User: The target is a nucleotide-diphospho-sugar transferase domain-containing protein from Paenibacillus.

Target sequence: MIFNVMTVLNSDYFDFGKLFVNSFYDNVDLSRIHKLYVYDTGLSEDDKKYLSVFPQMEIVSTELNTKHVLLHDEDWRKNVYSKTAFLLQVIEKDSLPTVMIDSDCLFLADFTYLIPEDVDFVACRREEQEAFCEYIASFFVINSIAKAPAFIREWREEMYYGTENHKESPALSRLINKGGYQVYAIKEDLVSYTGTELTADVTIAHMKSTRGLRTVEQRVSQPHLKAYKEKYLTKIPIAAVGEAFEAMFRETAAEAAPEQGAGKERASALDNISPEKRALLLKRLKKG

Starting minibinder: MSEEMRVFLRMNAESALLLLEVNRIAAAMGRRLPPPSDEEIKELYRITVRETGGRISPEFAEEYLEVFVILAKRRLRRARR

Predicted complex (target, then binder):
Amino acid sequence: MIFNVMTVLNSDYFDFGKLFVNSFYDNVDLSRIHKLYVYDTGLSEDDKKYLSVFPQMEIVSTELNTKHVLLHDEDWRKNVYSKTAFLLQVIEKDSLPTVMIDSDCLFLADFTYLIPEDVDFVACRREEQEAFCEYIASFFVINSIAKAPAFIREWREEMYYGTENHKESPALSRLINKGGYQVYAIKEDLVSYTGTELTADVTIAHMKSTRGLRTVEQRVSQPHLKAYKEKYLTKIPIAAVGEAFEAMFRETAAEAAPEQGAGKERASALDNISPEKRALLLKRLKKG
Amino acid sequence: MSEEMRVFLRMNAESALLLLEVNRIAAAMGRRLPPPSDEEIKELYRITVRETGGRISPEFAEEYLEVFVILAKRRLRRARR
């Protein structure tokens, strides 16, 4: 199954954006991805330059600028509804299964193998069982192209007419709990909502503000994220040399290929490297 | 592309091939190694940078450390598929 992935991003959140795109490039099987759509709600030119080197990425211009949205005004309401409108645009454009995911998420492993084919939708479910917000819109998958327009319309209606301040997740939860669609619930230990403890099973971590952490800087600097921040919050987008590396790898592998007729028990390439490097690689071999 | 970048990409590709060769040797012995840790790849990188004899500056080496790790791990995952 091949997916589109979409997210929404502006410059105030671009440290999340770096963590998102670099971890996506590192961990996701890109052969299972058609496009990563980044909906631009206020990216700077430097942000766009950083993103422009990533393969399969498309930055989508919008008229929205979420940097100016104040709580509970008309522009805030427009921005709340924008994600579901963008999701519908992606579905209508490509007619492919589509992952809607918040840009403050970090990819720790390949999520594409967690998505069952035989359901209408996939949603992240909280184990805490909060009544109004059982399902979290930070990670949502459209599998059924045929049912997507109706589902998205109903979701937007639940947000518009709902009693919980027009929020995406309460509306999603009410819609799913009404029934009528086959929804697979991914457990929070695979797609972590708070990200405060990252077990080996966690595939996606939401860098959510837990209590007392409000700024982007505070959220990316949480102690359990230190190694990932060091790895992915980089000056240089890791994709900048990715295609050049793959070309170099193919050339290098071809040069290193044994000539036809080499013995089945060939000399190890480990015999032709420095003693220090060989010792390191032999140590790895013995551990396994 | 600069000479420094070309040296970097070549050494990154050679390092990925060495890690694949270790996997091949383990498989021939009936074993399957776990993916290398970031620290194992970083140690390999540091040795390999020293072996360039200054063709990669310390500033470049530090700046591209995480890129090296990520590209090697991606190549190893592709080889397993």

Nothing here comes from an assay: the structures and all effects on binding are a model's predictions.

The first design puts histidine in place of binder Arg50, which forms a salt bridge with target Glu276, and phenylalanine in place of Arg74, which hydrogen-bonds to target Tyr25 and rests against Asp26. How does it fare?

Expert: It scores below the starting design, which stays the parent, the best design so far. His50 has no steady partner, and Phe74 only grazes target Glu246. Both arginines offer a charged, hydrogen-bonding tip on a long arm, which the rings probably cannot replace.

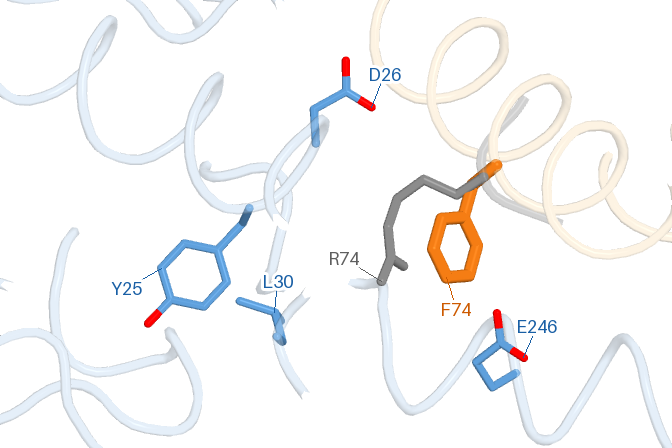
Phenylalanine (orange) in place of binder Arg74 (gray), with target Tyr25, Asp26, Leu30 and Glu246 in blue. In every panel, a dashed line is a polar contact in that particular model; the text counts only contacts that most of the models share.

User: What about glutamine in place of Val22 and arginine in place of Ile47? The valine sits among target Leu270, Leu281, Arg284 and Leu285, and the isoleucine against Glu276, Lys277 and Leu280.

Expert: The modelled interaction gets weaker. Gln22 hydrogen-bonds to target Arg284 but leaves Leu270 and Leu285, while Arg47 just brushes target Leu280. This leucine-rich surface likely suits nonpolar side chains better.

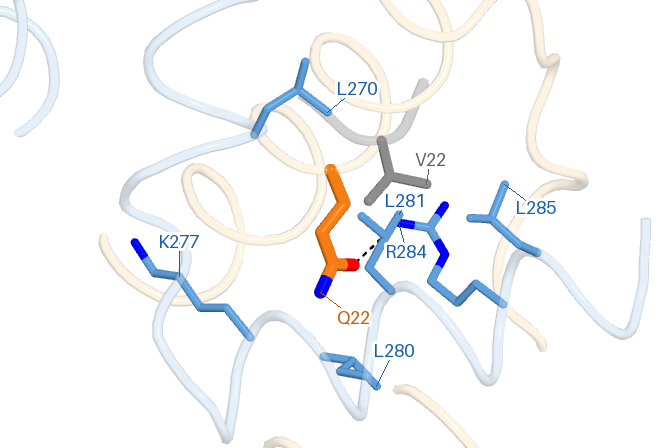
Glutamine in place of binder Val22, with target Leu270, Leu280, Leu281, Arg284 and Leu285.

User: Next come glutamine in place of Thr48, which hydrogen-bonds to target Lys277, and histidine in place of Arg77, which holds target Asp26 by a salt bridge and a backbone hydrogen bond.

Expert: The pair is predicted to be tolerated, scoring about level with the parent, which is kept. Gln48 lies against target Lys277, and His77 makes no lasting contact. The lost polar bonds may be worth little, as often happens where water competes for them.

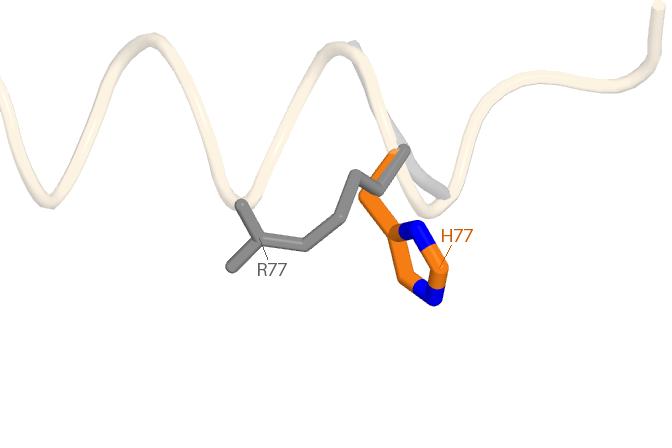
Histidine in place of binder Arg77, with the parent laid onto the new pose.

User: And methionine in place of Leu19, with isoleucine in place of Val22? Leu19 only skims target Leu281 and Arg284, at the leucine patch that Val22 occupies.

Expert: This is a better predicted binder and becomes the parent. Met19 hardly reaches target Leu281, and Ile22 keeps the valine's partners. On the binder's third helix, Val67 and Leu71 gain contact with target Val241, and Leu71 also with target Gly242. The swaps preserve nonpolar character and may let the helices settle differently, but neither can be credited alone.

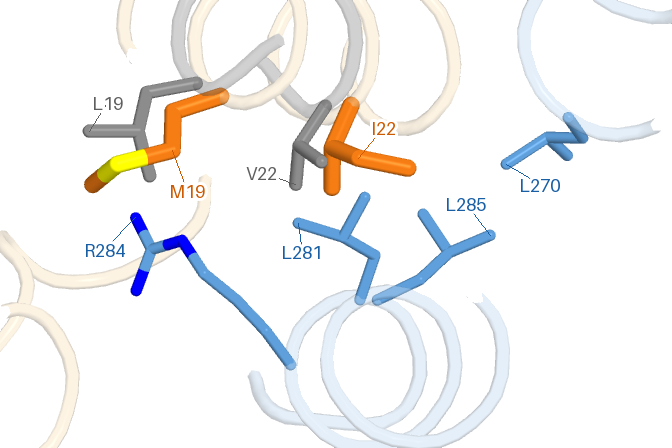
Isoleucine in place of binder Val22 and methionine in place of Leu19, with target Leu270, Leu281, Arg284 and Leu285.

User: Suppose aspartate goes in place of Glu14, which grazes target Thr252, and serine in place of Ala16, which lies against target Phe249.

Expert: That is predicted to be severely damaging. The binder has no reliable placement, so there are no new contacts to interpret. Serine may put an unwelcome hydroxyl against the aromatic ring, and both replacements favor a helix less than the originals.

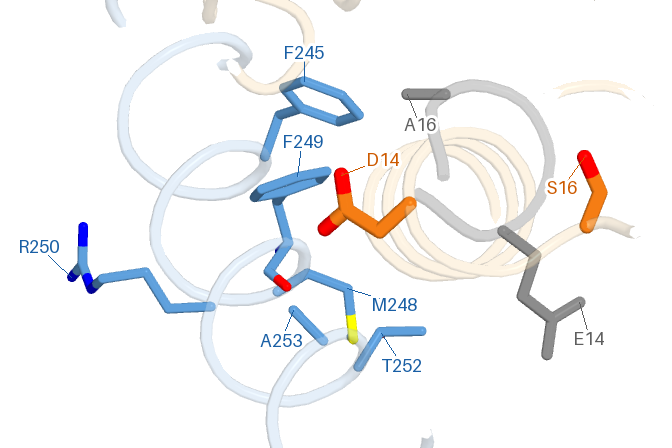
Serine in place of binder Ala16 and aspartate in place of Glu14, laid onto the parent's pose beside target Phe245, Phe249 and Thr252.

User: How about methionine in place of Glu21, which touches target Arg266, and glutamine in place of Leu71, which meets target Val241, Gly242 and Phe245?

Expert: It scores far below the parent. Met21 moves to target Ala269 and Leu270, while Gln71 keeps the leucine's neighbors. Burying an amide in that nonpolar site is a plausible cost, though the methionine could contribute.

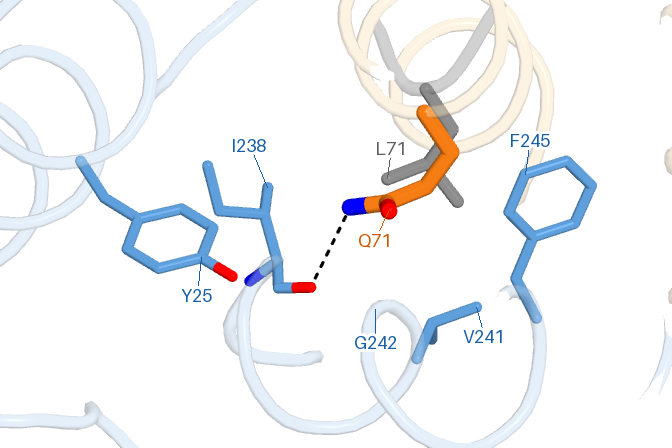
Glutamine in place of binder Leu71, with target Ile238, Val241, Gly242 and Phe245.

User: Take glutamine in place of Leu17 and phenylalanine in place of Arg31. The leucine covers target Phe249, Thr252 and Ala253. The arginine, in a loop, hydrogen-bonds to the target backbone at Leu285, Lys286 and Lys287.

Expert: This is a much poorer predicted binder. Its position on the target is uncertain, so any explanation rests on chemistry: glutamine makes a hydrophobic contact polar, and a phenyl ring cannot donate arginine's hydrogen bonds.

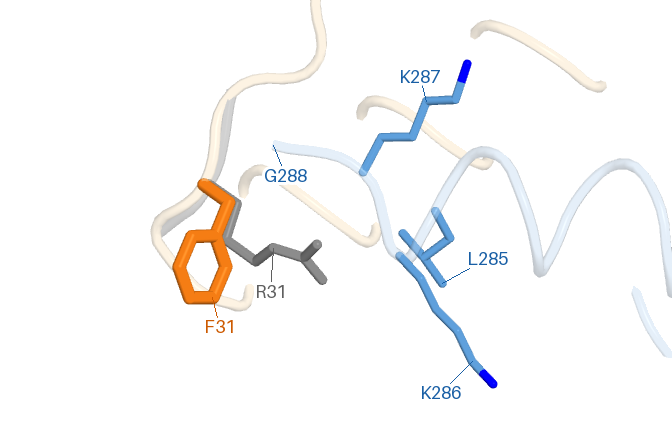
Phenylalanine in place of binder Arg31, laid onto the parent's pose beside target Leu285, Lys286, Lys287 and Gly288.

User: What happens with tryptophan in place of Ile25 and tyrosine in place of Ile47? The former isoleucine meets target Arg266, Leu270 and Leu285, the latter Glu276, Lys277 and Leu280.

Expert: The modelled interaction gets much weaker. Trp25 retains the target leucines but loses Arg266, and Tyr47 loses target Leu280. Contacts also drop away along the binder's third helix, suggesting that the bulky rings disturb the overall fit.

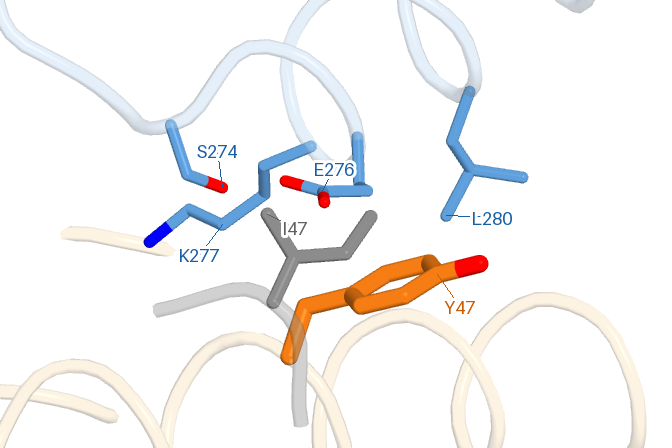
Tyrosine in place of binder Ile47, with target Ser274, Glu276, Lys277 and Leu280.

User: And leucine in place of that same Ile25, with phenylalanine in place of Leu44, which rests on target Lys277 and Leu280?

Expert: The design is inferior by the score. Phe44 keeps those partners and adds target Leu281, but Leu25 has no consistent contact. Isoleucine's branching may be what points it toward the target leucines, although crowding by the new ring is also possible.

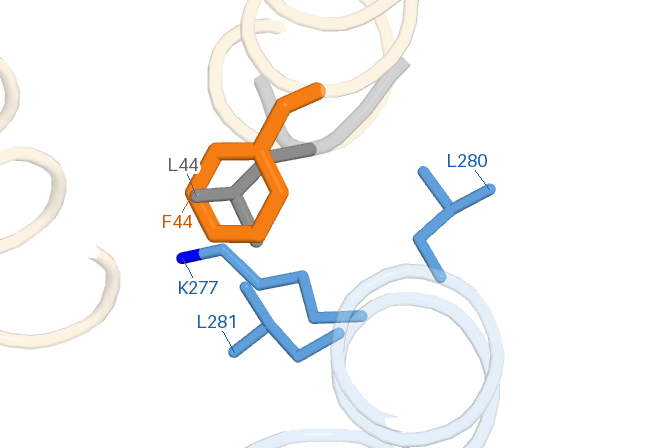
Phenylalanine in place of binder Leu44, with target Lys277, Leu280 and Leu281.

User: Consider tryptophan in place of both Leu33 and Leu71. Leu33 lies in the loop against target Arg284 and Leu285, and Leu71 against target Val241, Gly242 and Phe245.

Expert: Together they are predicted to be strongly damaging. Trp33 keeps its neighbors, but Trp71 retains only target Phe245, and the adjacent binder Ile70 loses target Asp26 and Lys231. Tryptophan is probably too large for the site that Leu71 fills.

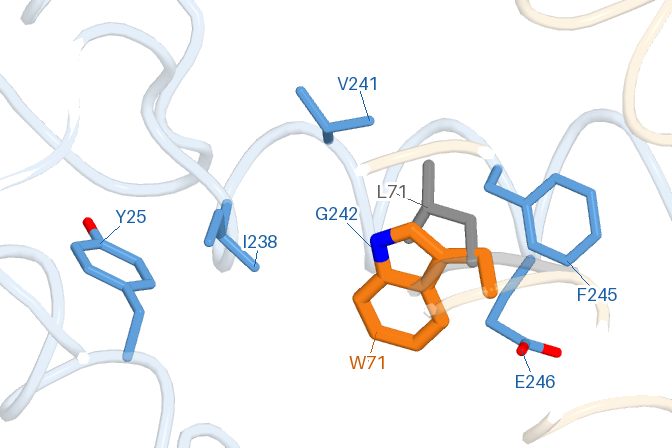
Tryptophan in place of binder Leu71, with target Val241, Gly242, Phe245 and Glu246.

User: What of lysine in place of both Arg31, which bonds to the target backbone from Leu285 to Lys287, and Arg77, which pairs with target Asp26?

Expert: It scores below the parent. Lys31 touches target Gly288 but keeps only the backbone bond to Leu285, and Lys77 loses its hold. Since losing Arg77 is tolerated in another design, suspicion falls more on position 31, where arginine's branched tip can reach several carbonyls.

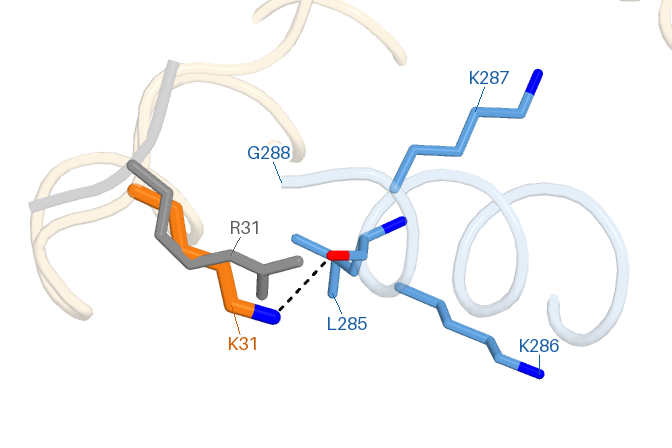
Lysine in place of binder Arg31, with target Leu285, Lys286, Lys287 and Gly288.

User: Another design has tryptophan in place of Ile47, which lies on target Glu276, Lys277 and Leu280, and asparagine in place of Arg74. In this parent the arginine engages target Tyr25 and Asp26 and forms a salt bridge with Glu246.

Expert: By the score it is far inferior. Trp47 touches only target Glu276, whose salt bridge with binder Arg50 disappears, and Asn74 finds no steady partner. Asparagine is likely too short, while tryptophan, like arginine and tyrosine at position 47, fails to sit closely on target Leu280.

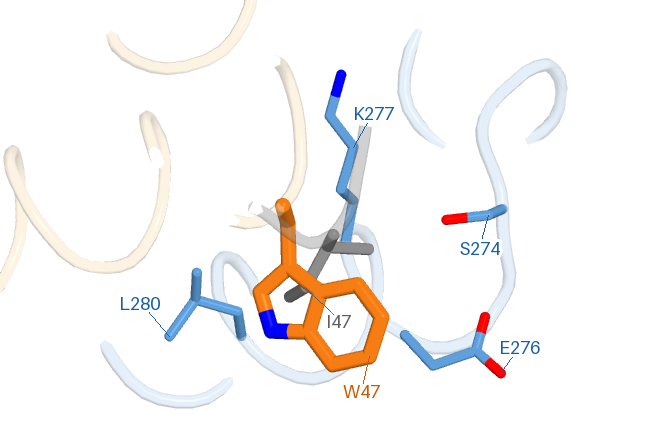
Tryptophan in place of binder Ile47, with target Ser274, Glu276, Lys277 and Leu280.

User: How about tyrosine in place of Leu9 and alanine in place of Glu51? The leucine meets target Ala244, Phe245 and Met248. The glutamate hydrogen-bonds to target Ser274 and pairs with Lys277.

Expert: The result is a far poorer predicted binder. Ala51 gives up those polar bonds. Tyr9 adds target Val241, but binder Ala16 and Leu20 come away from target Phe249. The larger ring may lever the first helix outward, an effect that cannot be separated from the lost charge pair.

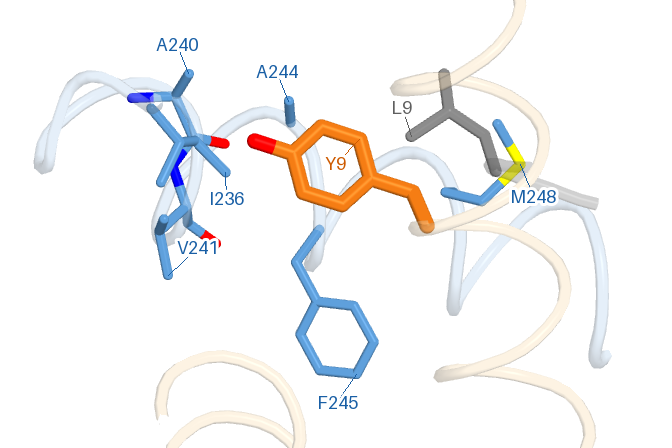
Tyrosine in place of binder Leu9, with target Val241, Ala244, Phe245 and Met248.

User: Suppose glutamine goes in place of Asn12, which touches target Phe245, and valine in place of Ile22, which sits among target Leu270, Leu281, Arg284 and Leu285.

Expert: That is predicted to be advantageous, and both swaps pass into the new parent. Each position keeps its partners, while binder Glu63 gains a salt bridge to target Lys235, and binder Glu63 and Val67 reach target Ile236. The local contacts do not explain the gain, though glutamine's greater preference for helices may help.

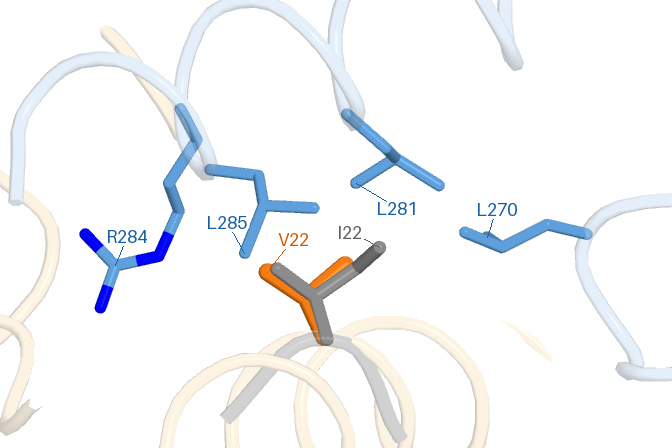
Valine in place of binder Ile22, with target Leu270, Leu281, Arg284 and Leu285.

User: And valine in place of Leu33, with lysine in place of Arg75? The leucine meets target Arg284 and Leu285. The arginine lies along target Phe245 and Phe249 and pairs with Glu246.

Expert: The modelled interaction gets far weaker. Lys75 keeps the same partners, but the shorter Val33 loses target Leu285, and binder Ile47 slips off target Leu280. The loop may need leucine's reach, or arginine's flat tip may suit the aromatic rings better than lysine's amine.

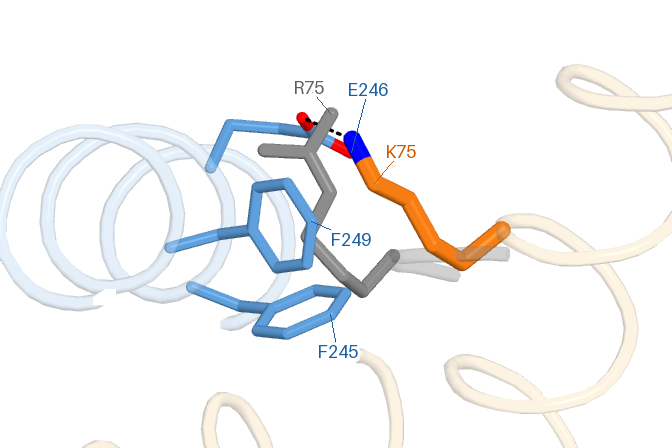
Lysine in place of binder Arg75, with target Phe245, Glu246 and Phe249.

User: What about proline in place of Ala13, nestled among target Met248, Phe249 and Thr252, and isoleucine in place of Leu44, which rests on target Lys277 and Leu280?

Expert: It scores far below the parent. Pro13 trades target Thr252 for Phe245, and Ile44 keeps only target Leu280. Proline lacks the backbone hydrogen that a helix needs and probably distorts the first helix, where binder Arg10, Leu20 and Ile25 also lose contacts.

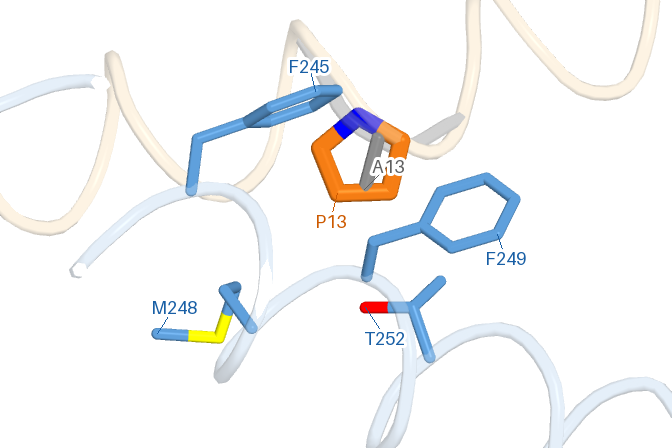
Proline in place of binder Ala13, with target Phe245, Met248, Phe249 and Thr252.

User: Which design comes out best?

Expert: The one with glutamine in place of Asn12 and methionine in place of Leu19, with position 22 back to valine. It scores far above the start, and its interface is predicted with confidence.

Final sequence: MSEEMRVFLRMQAESALLMLEVNRIAAAMGRRLPPPSDEEIKELYRITVRETGGRISPEFAEEYLEVFVILAKRRLRRARR

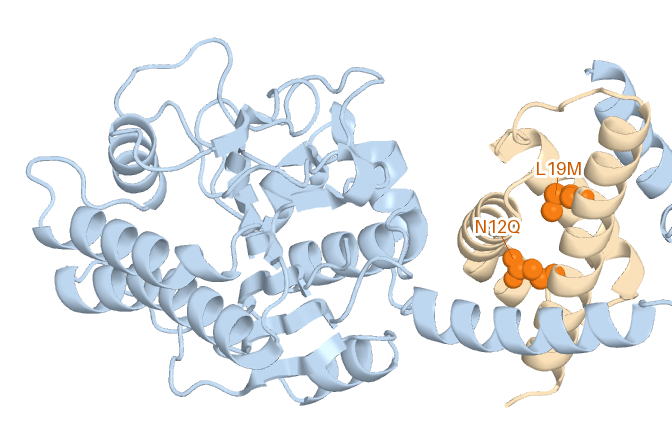
The final complex, with the target pale blue, the binder pale orange and the changed side chains, Gln12 and Met19, as orange spheres.

User: What does this target want from a binder?

Expert: The predictions favor closely fitted nonpolar side chains on two target patches, although paired swaps make each position's role an inference. The target helix bearing Val241, Phe245, Met248 and Phe249 takes binder leucines at 9, 17, 20 and 71 and small alanines at 13 and 16. Target Leu270, Leu280, Leu281 and Leu285 take the binder's aliphatic Leu18, Val22, Ile25, Leu33, Leu44 and Ile47. Binder Gln12 and Met19 accompany the gains, perhaps by adjusting how the helices sit.

Around those patches, the predictions favor long charged side chains: binder Arg31 for the target backbone near Leu285, Arg74 for target Tyr25, Arg75 for target Glu246, and Glu51 for target Ser274 and Lys277. Binder Thr48 and Arg77 appear more forgiving. The predictions argue against polar groups within the patches, aromatic rings in place of fitted aliphatic residues, and proline in the first helix. Even conservative swaps call for caution, since keeping the charge or the hydrophobicity does not always keep the fit.